Scientist: One tryptophan stands out at this site, touching both a glutamine and a phenylalanine on the binder's loop. It belongs to a RimJ/RimL family protein N-acetyltransferase from Silvimonas.

The target sequence is MPQQALVRPATPDDAAAIAAIHITAWQAAYAGIIDPAFLTALDLAKRTQRWQHLLTRDNQSTLVTISGEEITGWVGFGADDEVPADCGALKGLYIAPQHWQHGYGTRLLTAACTRLRQLGWRHAGLVVLQDNHAARAFYERAGFTTNGVAQPHTVGQQILPVLQYRRPLDTSRV

The starting 70-residue minibinder is MSREVLEELIEDLARAFAKGLYSQEVMQFMTGEERRAAREAAREILAENPSEEERERRFREALKRIFGDL

Co-folded model of the target and the binder:
């Protein structure tokens, strides 16, 4: 049996790998949705420093998946007012495009939801671009639902509709 | 992260907000509490229908307070 991928908290030393995945996943996933000029302008060096800043201040809100020595994906989570107050938020879940379709997304999602439940949340919540059908299908398969009401969000100079998704975290009560 | 990188982050956020480009992606680099405070400040600023210059100036000042960089 091959070694199972590890999920662990991110550290500031992971910032470059996380930033690279952030950019490449956005460029791959949002082609045809987000303005290509915005996607092209994403800067790896700047994003690395910003990730290092966040991870230094908050080392409890980002997990990474690792295969061998390679970070293959990450998930952010925690409190966020973009989701209802009874929801712990998922604040981004991205897998390096070359590692898509290998179950890393599901592992990260499960781990983040476990952490949210341990922190006392009874629901998980997130927003996803309405036109990101692959992400919507992924979350729906994972038990998330939406009321279908789109909200406007700004991405670059665009205003794009997003949907709120949510899921219970306490399966013993469902 | 140096003070310079933090100031650059604040300037990027304020400039994006001023141009109507306040995006979820840029907010990724903040803690949940910082993000909540920033969204509340953004709502308050926009409710007054300010000019682009006022949006940038006011949001920059709000972000400085949120990061404790006065």
């Amino acid at each position: 049996m091959p070694q199972q991928a590890l999920v662990r908290p991110a550290t500031p030393d992971d910032a470059a790998a996380i930033a690279a995945i952030h950019i490449t996943a956005w460029q791959a996933a949002y082609a045809g949705i987000i303005d290509p000029a915005f996607l092209t302008a994403l800067d790896l060096a700047k994003r690395t420093q910003r990730w290092q800043h966040l991870l230094t201040r908050d080392n409890q809100s980002t997990l990474v998946t690792i295969s061998g020595e390679e970070i293959t994906g990450w998930v952010g989570f925690g409190a966020d007012d973009e989701v209802p107050a009874d929801c712990g938020a998922l604040k981004g879940l991205y897998i390096a495009p070359q590692h898509w379709q290998h179950g890393y997304g599901t592992r990260l999602l499960t781990a983040a939801c476990t952490r949210l439940r341990q922190l006392g949340w009874r629901h998980a919540g997130l927003v996803v671009l309405q036109d990101n059908h692959a992400a919507r299908a992924f979350y729906e398969r994972a038990g998330f639902t939406t009321n279908g009401v789109a909200q406007p969000h700004t991405v670059g100079q665009q205003i794009l509709p997003v949907l709120q998704y949510r899921r219970p975290l306490d399966t013993s009560r469902v | 992260m140096s003070r310079e990188v933090l100031e650059e982050l604040i300037e990027d956020l304020a400039r994006a907000f001023a141009k109507g480009l306040y995006s979820q992606e840029v907010m990724q680099f903040m803690t949940g509490e910082e993000r909540r405070a920033a969204r509340e400040a953004a709502r308050e600023i926009l409710a007054e229908n300010p000019s682009e210059e006022e949006r940038e100036r006011r949001f920059r000042e709000a972000l400085k307070r949120i990061f404790g960089d006065l």

Colleague: That tryptophan is the target's W51. All structures and outcomes here are computed predictions, with nothing measured. Mutations are always in the binder, and the partners we name for them are the target's.

Scientist: The first round is S23P+T31M, both in the loop. S23 grazes T154 and G156, while T31 rests on D58. What happens to binding?

Colleague: It is predicted to weaken, so the start remains the working design. M31 adds L54 and P23 still grazes T154, but the binder's F29 loses the target's H22. Proline may constrain the loop awkwardly, though either mutation could be responsible.

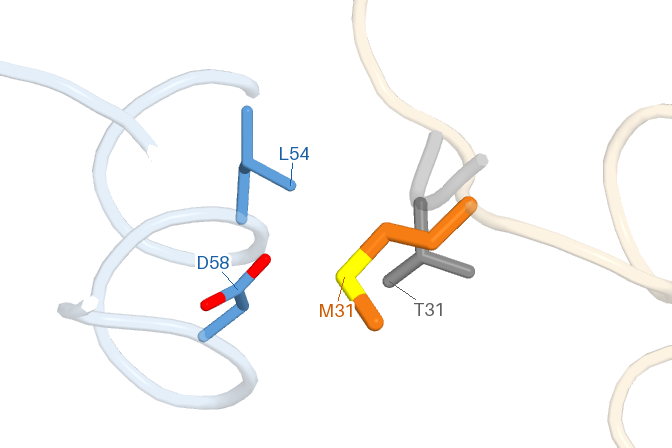
T31M near the target's L54 and D58, with the old side chain gray, the new one orange and target residues blue. The close-ups each come from a single predicted structure, whose polar contacts are dashed; the discussion ignores those that don't recur across predictions.

Scientist: M1 lies against H53, and E25 touches W26 and forms a salt bridge with R47. Would M1Y+E25D be a stronger or weaker candidate?

Colleague: Neither; it seems equivalent in the predictions and isn't adopted. Y1 finds no lasting partner, and D25 leaves W26 but keeps R47. Preserving the charge may be enough here.

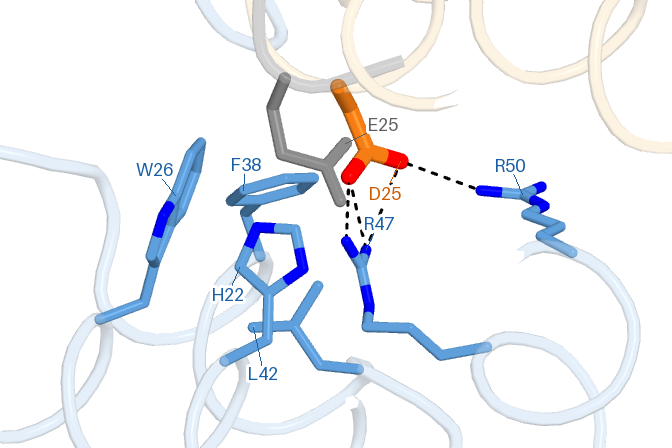
E25D with the target's W26, F38, R47 and R50.

Scientist: Next, E25D+Q28N shortens two loop residues. E25 has those same partners, while Q28 sits against H22, W51 and W74 and hydrogen-bonds to K91's backbone. What happens to binding?

Colleague: It likely goes down, and no reliable bound arrangement emerges. Since E25D was tolerated alongside M1Y, I suspect asparagine is too short and polar for that aromatic pocket.

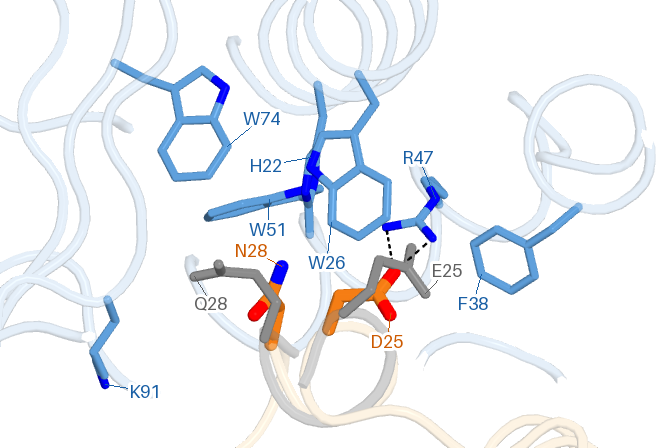
E25D+Q28N with the target's H22, W26, R47, W51, W74 and K91.

Scientist: How does Q28I alone, replacing that same pocket glutamine, affect recognition of the target?

Colleague: Predicted recognition improves, and this becomes the working design. I28 nestles against W51, W74 and K91. A branched hydrocarbon probably suits the two tryptophans well enough to outweigh the lost hydrogen bond.

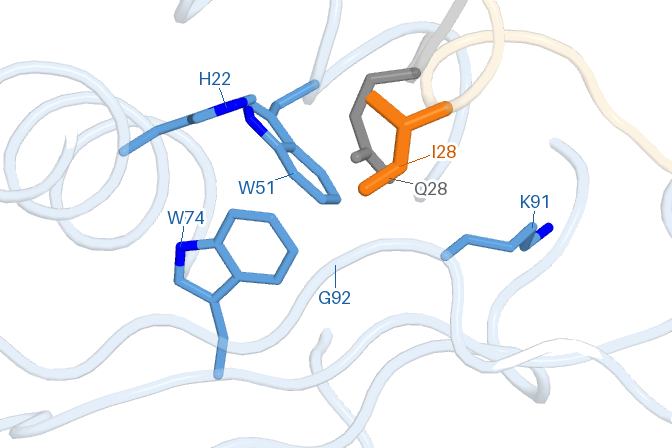
Q28I among the target's H22, W51, W74 and K91.

Scientist: L13, in the first helix, has no regular target contact. E25 now touches W26 and F38 and pairs with R47 and R50. L13I+E25D: keep or toss?

Colleague: Keep; computed binding improves. D25 gives up the salt bridges, stays on W26 and F38, and gains V155 and a hydrogen bond to G156's backbone. I13 remains off the interface. The shorter acid may fit better now that I28 is present, but L13I could also contribute.

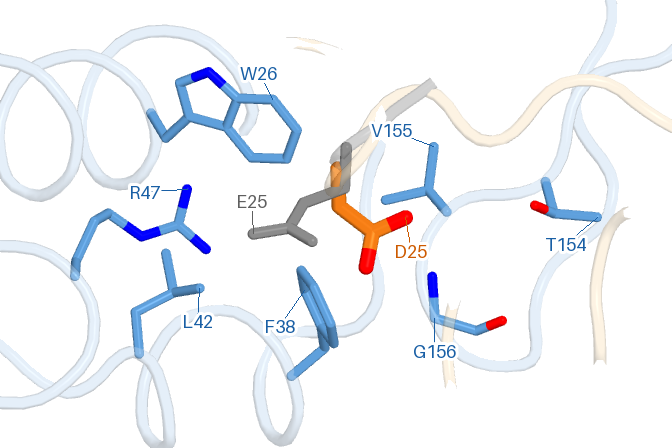
E25D with the target's W26, F38, R47, V155 and G156.

Scientist: D12 pairs with R50. The binder's Y22 hydrogen-bonds to D80, lies against E82 and H153, and bonds backbone to backbone with T154. What if we go with D12Y+Y22T?

Colleague: Predicted binding gets much weaker. Y12 leans on R50 without a salt bridge, and T22 only brushes H153 and T154. Threonine probably cannot span the surface that tyrosine's ring and hydroxyl cover.

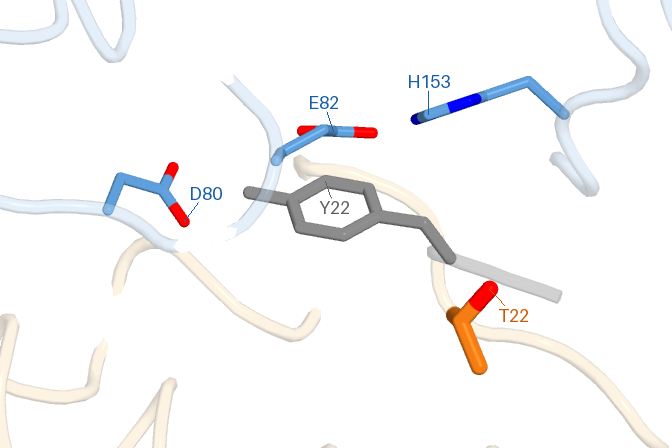
Y22T near the target's D80, E82 and H153.

Scientist: V5, in the first helix, rests on Q49, and the loop's V26 just brushes R50. Would V5S+V26I be stronger or weaker?

Colleague: Much weaker, the predictions suggest. S5 hardly reaches Q49, I26 has no consistent partner, and the binder's first two residues lose contacts. Serine may leave the helix poorly seated, or isoleucine may disturb the loop.

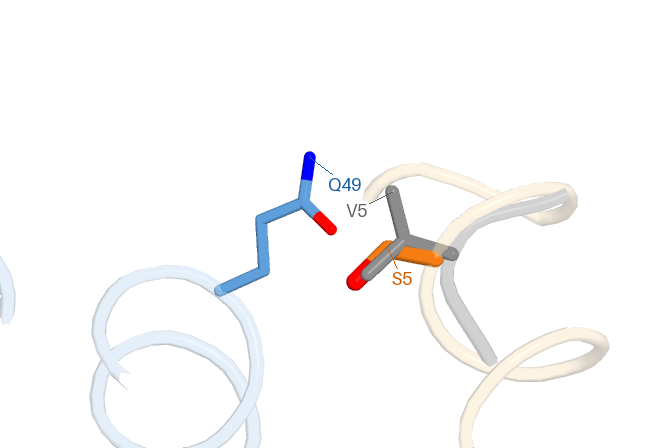
V5S beside the target's Q49, with the old binder overlaid on the new pose.

Scientist: D25 holds W26, F38, V155 and G156, and its loop neighbour F29 lies against R47, R50 and W51. What happens to binding in D25A+F29M?

Colleague: It likely drops sharply, leaving no dependable model of the complex. Removing both a hydrogen-bonding group and a flat ring plausibly takes too much from the loop.

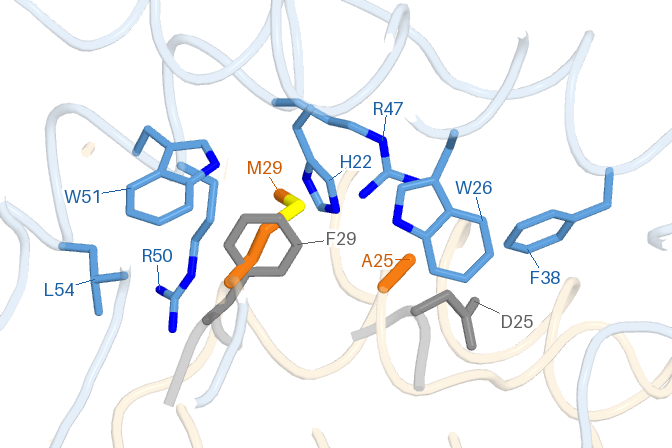
D25A+F29M with the target's W26, F38, R47, R50 and W51.

Scientist: Help me understand F29I+E34Q. It replaces the same ring on R47, R50 and W51, plus E34, which pairs with R57 from the second helix.

Colleague: Predicted recognition suffers badly, again without a trustworthy pose. Arginines and tryptophan favor an aromatic face, which isoleucine lacks, although the lost charge could matter too.

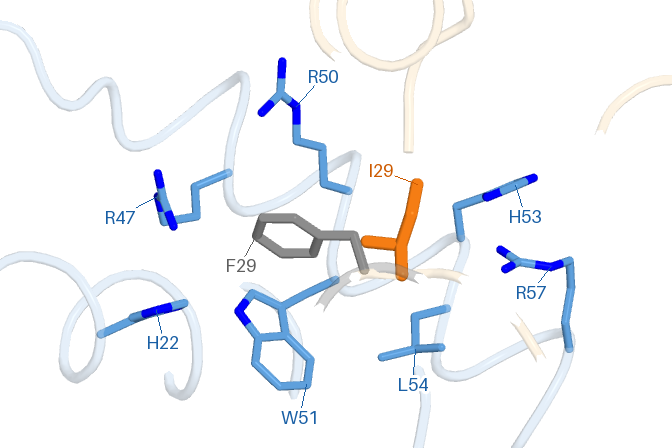
F29I near the target's R47, R50 and W51, with the variant overlaid on the earlier pose.

Scientist: R35, in the second helix, pairs with D80 but sits near the like-charged K91. D25 still lies by W26, F38, V155 and G156. D25H+R35E: keep or toss?

Colleague: Toss; modelled binding worsens. E35 pairs with K91 but now faces the negative D80, apparently swapping one repulsion for another. H25 loses F38 and G156, and the binder's Q24 lets go of H153 and T154, so the larger ring may displace the loop.

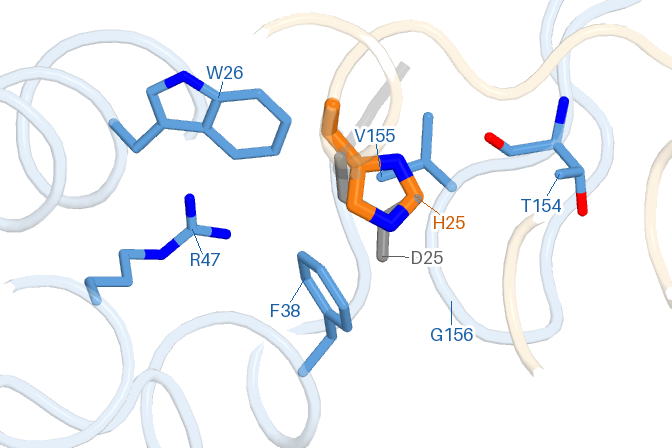
D25H with the target's W26, F38, V155 and G156.

Scientist: S2's backbone hydrogen-bonds to Q49, and D12 pairs with R50. What happens if we go with S2P+D12L?

Colleague: Nothing really; predicted binding is roughly unchanged, so the working design stands. P2 rests on Q49 and L12 skims R50. The binder's E8 picks up a salt bridge to R50, which may compensate.

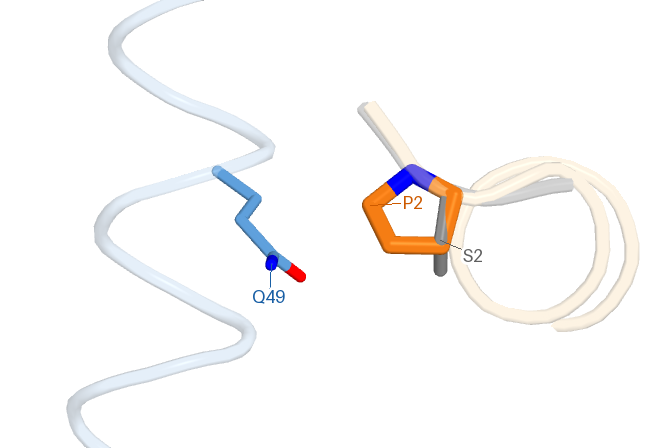
S2P beside the target's Q49.

Scientist: L9 lies against R50, one helical turn from D12 and its salt bridge. Would L9F+D12E be a stronger or weaker candidate?

Colleague: Weaker, it seems from the predictions. Both new residues keep their R50 contacts, so those don't explain it. Extra bulk may nudge the binder, since L21 loses P152 and Y22 loses its hydrogen bond to D80.

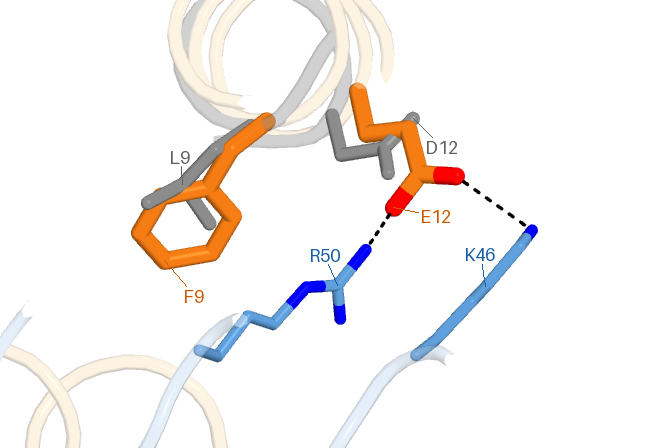
L9F+D12E by the target's K46 and R50, with the old binder overlaid on the new pose.

Scientist: Y22 spans D80, E82, H153 and T154, and E34 pairs with R57. What happens to binding in Y22L+E34G?

Colleague: It likely falls a long way, and the binder has no convincing placement. Leucine lacks tyrosine's hydroxyl, and glycine may loosen the second helix.

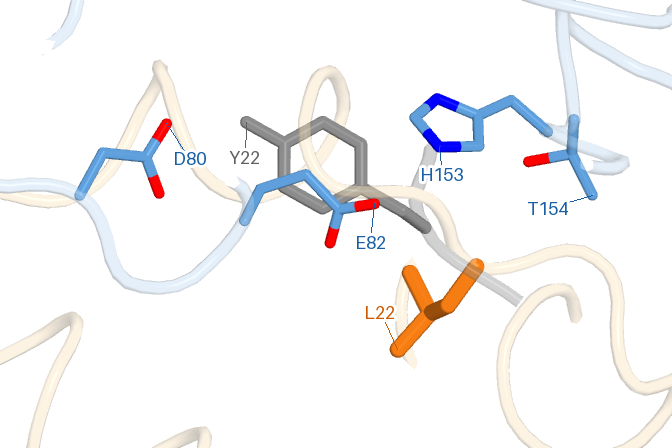
Y22L near the target's D80, E82, H153 and T154, with the variant overlaid on the earlier pose.

Scientist: How does S2D+F29A affect recognition? S2 has its backbone bond to Q49, and F29 covers R47, R50 and W51.

Colleague: Recognition is predicted to suffer greatly. The binder shifts, D2 has no stable partner, and A29 reaches only R50. All three replacements of F29 accompany large losses, which points to the ring, though none is tested alone.

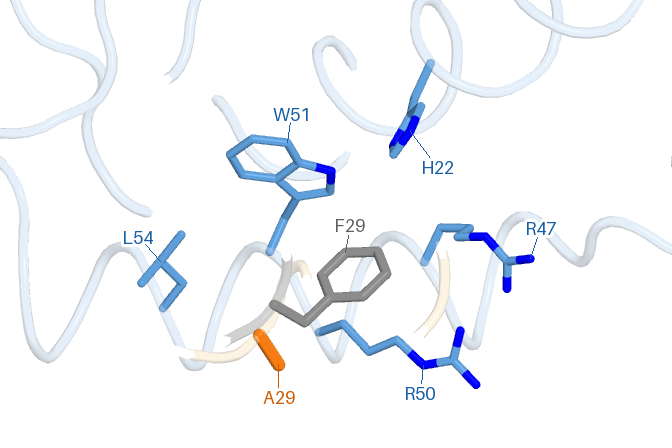
F29A with the target's R47, R50 and W51.

Scientist: L21 nestles against P152, T154 and I159, beside Y22 and its contacts with D80, E82, H153 and T154. L21R+Y22L: keep or toss?

Colleague: Toss; expected binding worsens. R21 retains only T154, which L22 scarcely reaches. A charged side chain probably suits the proline and isoleucine patch poorly, and tyrosine's hydrogen bonds are gone as well.

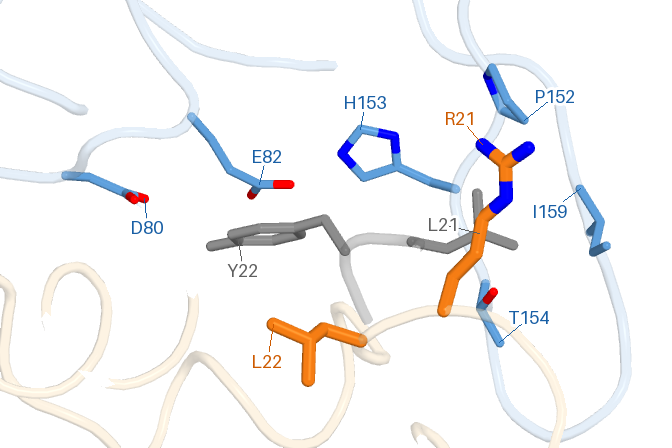
L21R+Y22L with the target's D80, E82, P152, H153, T154 and I159.

Scientist: V5 rests on Q49, while R39, in the second helix, touches D81 and pairs with E82. What if we go with V5K+R39I?

Colleague: Predicted binding gets far weaker, with no credible docking. Lysine brings positive charge near the target's basic helix, and isoleucine removes it from an acidic loop. Either mismatch could be the cause.

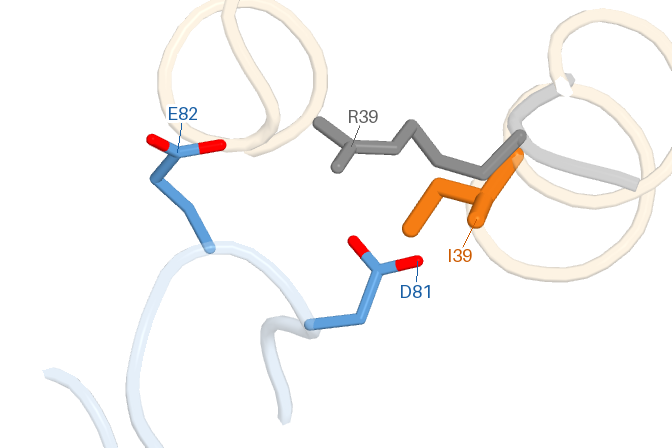
R39I near the target's D81 and E82, with the variant overlaid on the earlier pose.

Scientist: The binder's V26 just brushes R50, and E34 pairs with R57. Would V26T+E34Q be stronger or weaker?

Colleague: Stronger, the predictions say, making it the working design. Q34 hydrogen-bonds to H53, while T26 makes no lasting contact. Q24 gains a hydrogen bond to E82, and D25 trades V155 and G156 for R47. Threonine may suit an exposed loop position, but the credit is shared. This also makes F29I the likelier culprit in the earlier round with E34Q.

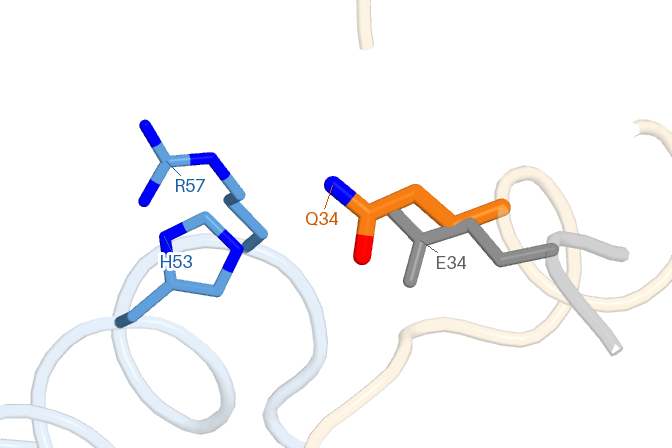
E34Q with the target's H53 and R57.

Scientist: The binder's F17 and L46, in its first and second helices, have no regular target contacts. What happens to binding in F17L+L46N?

Colleague: It likely goes up, and both mutations are carried forward. Neither new residue engages the target, yet Y22 gains contacts with D80 and E82, and D25 exchanges R47 for V155. The helices may settle differently and reposition the loop, but the contacts don't establish that.

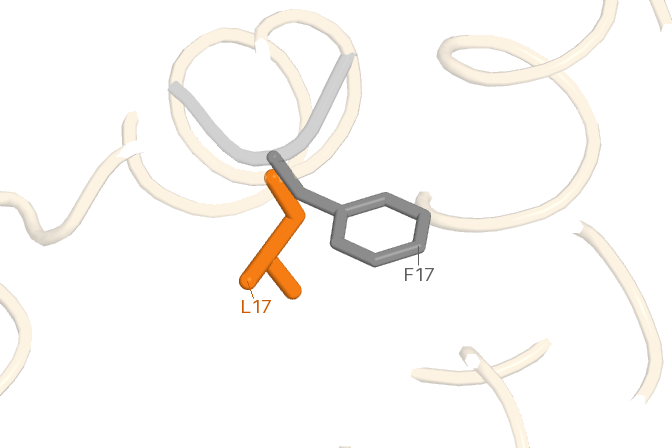
F17L, with no target residue close enough to draw.

Scientist: Which design comes out best overall?

Colleague: That one, carrying L13I+F17L+E25D+V26T+Q28I+E34Q+L46N. It is predicted to bind far better than the start, with a confidently modelled interface.

Its sequence is MSREVLEELIEDIARALAKGLYSQDTMIFMTGEQRRAAREAAREINAENPSEEERERRFREALKRIFGDL

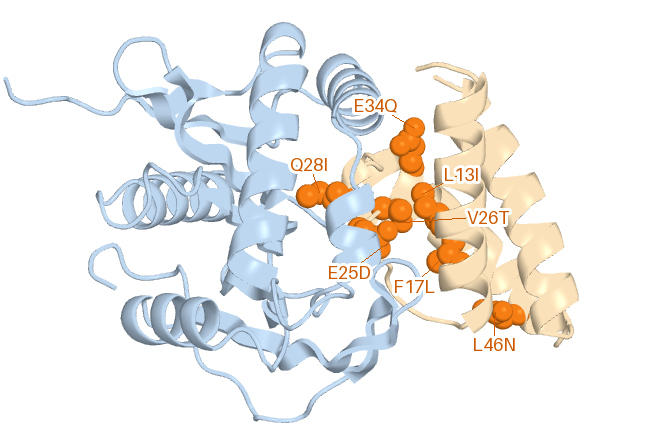
The final complex, with the target pale blue, the binder pale orange and the changed side chains as orange spheres.

Scientist: So what does this target want from a binder?

Colleague: The predictions favor a loop that carries most of the interface. The clearest case is a branched hydrophobic residue at binder position 28, against the target's W51 and W74, because Q28I is tested alone. From combined mutations, they also favor an aromatic ring at 29 against R47, R50 and W51, leucine at 21 on P152 and I159, and tyrosine at 22 reaching D80, E82 and H153. A short acid at 25 fits by W26, F38 and G156, while the backbones of binder residues 22 and 24 bond to T154.

Around that loop, they favor valine at 5 and leucine at 9 against the target's basic helix, with arginines at 35 and 39 facing its acidic loop. Binder positions 1, 2 and 12 tolerate some changes. The predictions argue against losing the rings at 22 or 29, putting a short polar residue at 28, adding positive charge at 5 or 21, or removing it at 35 or 39.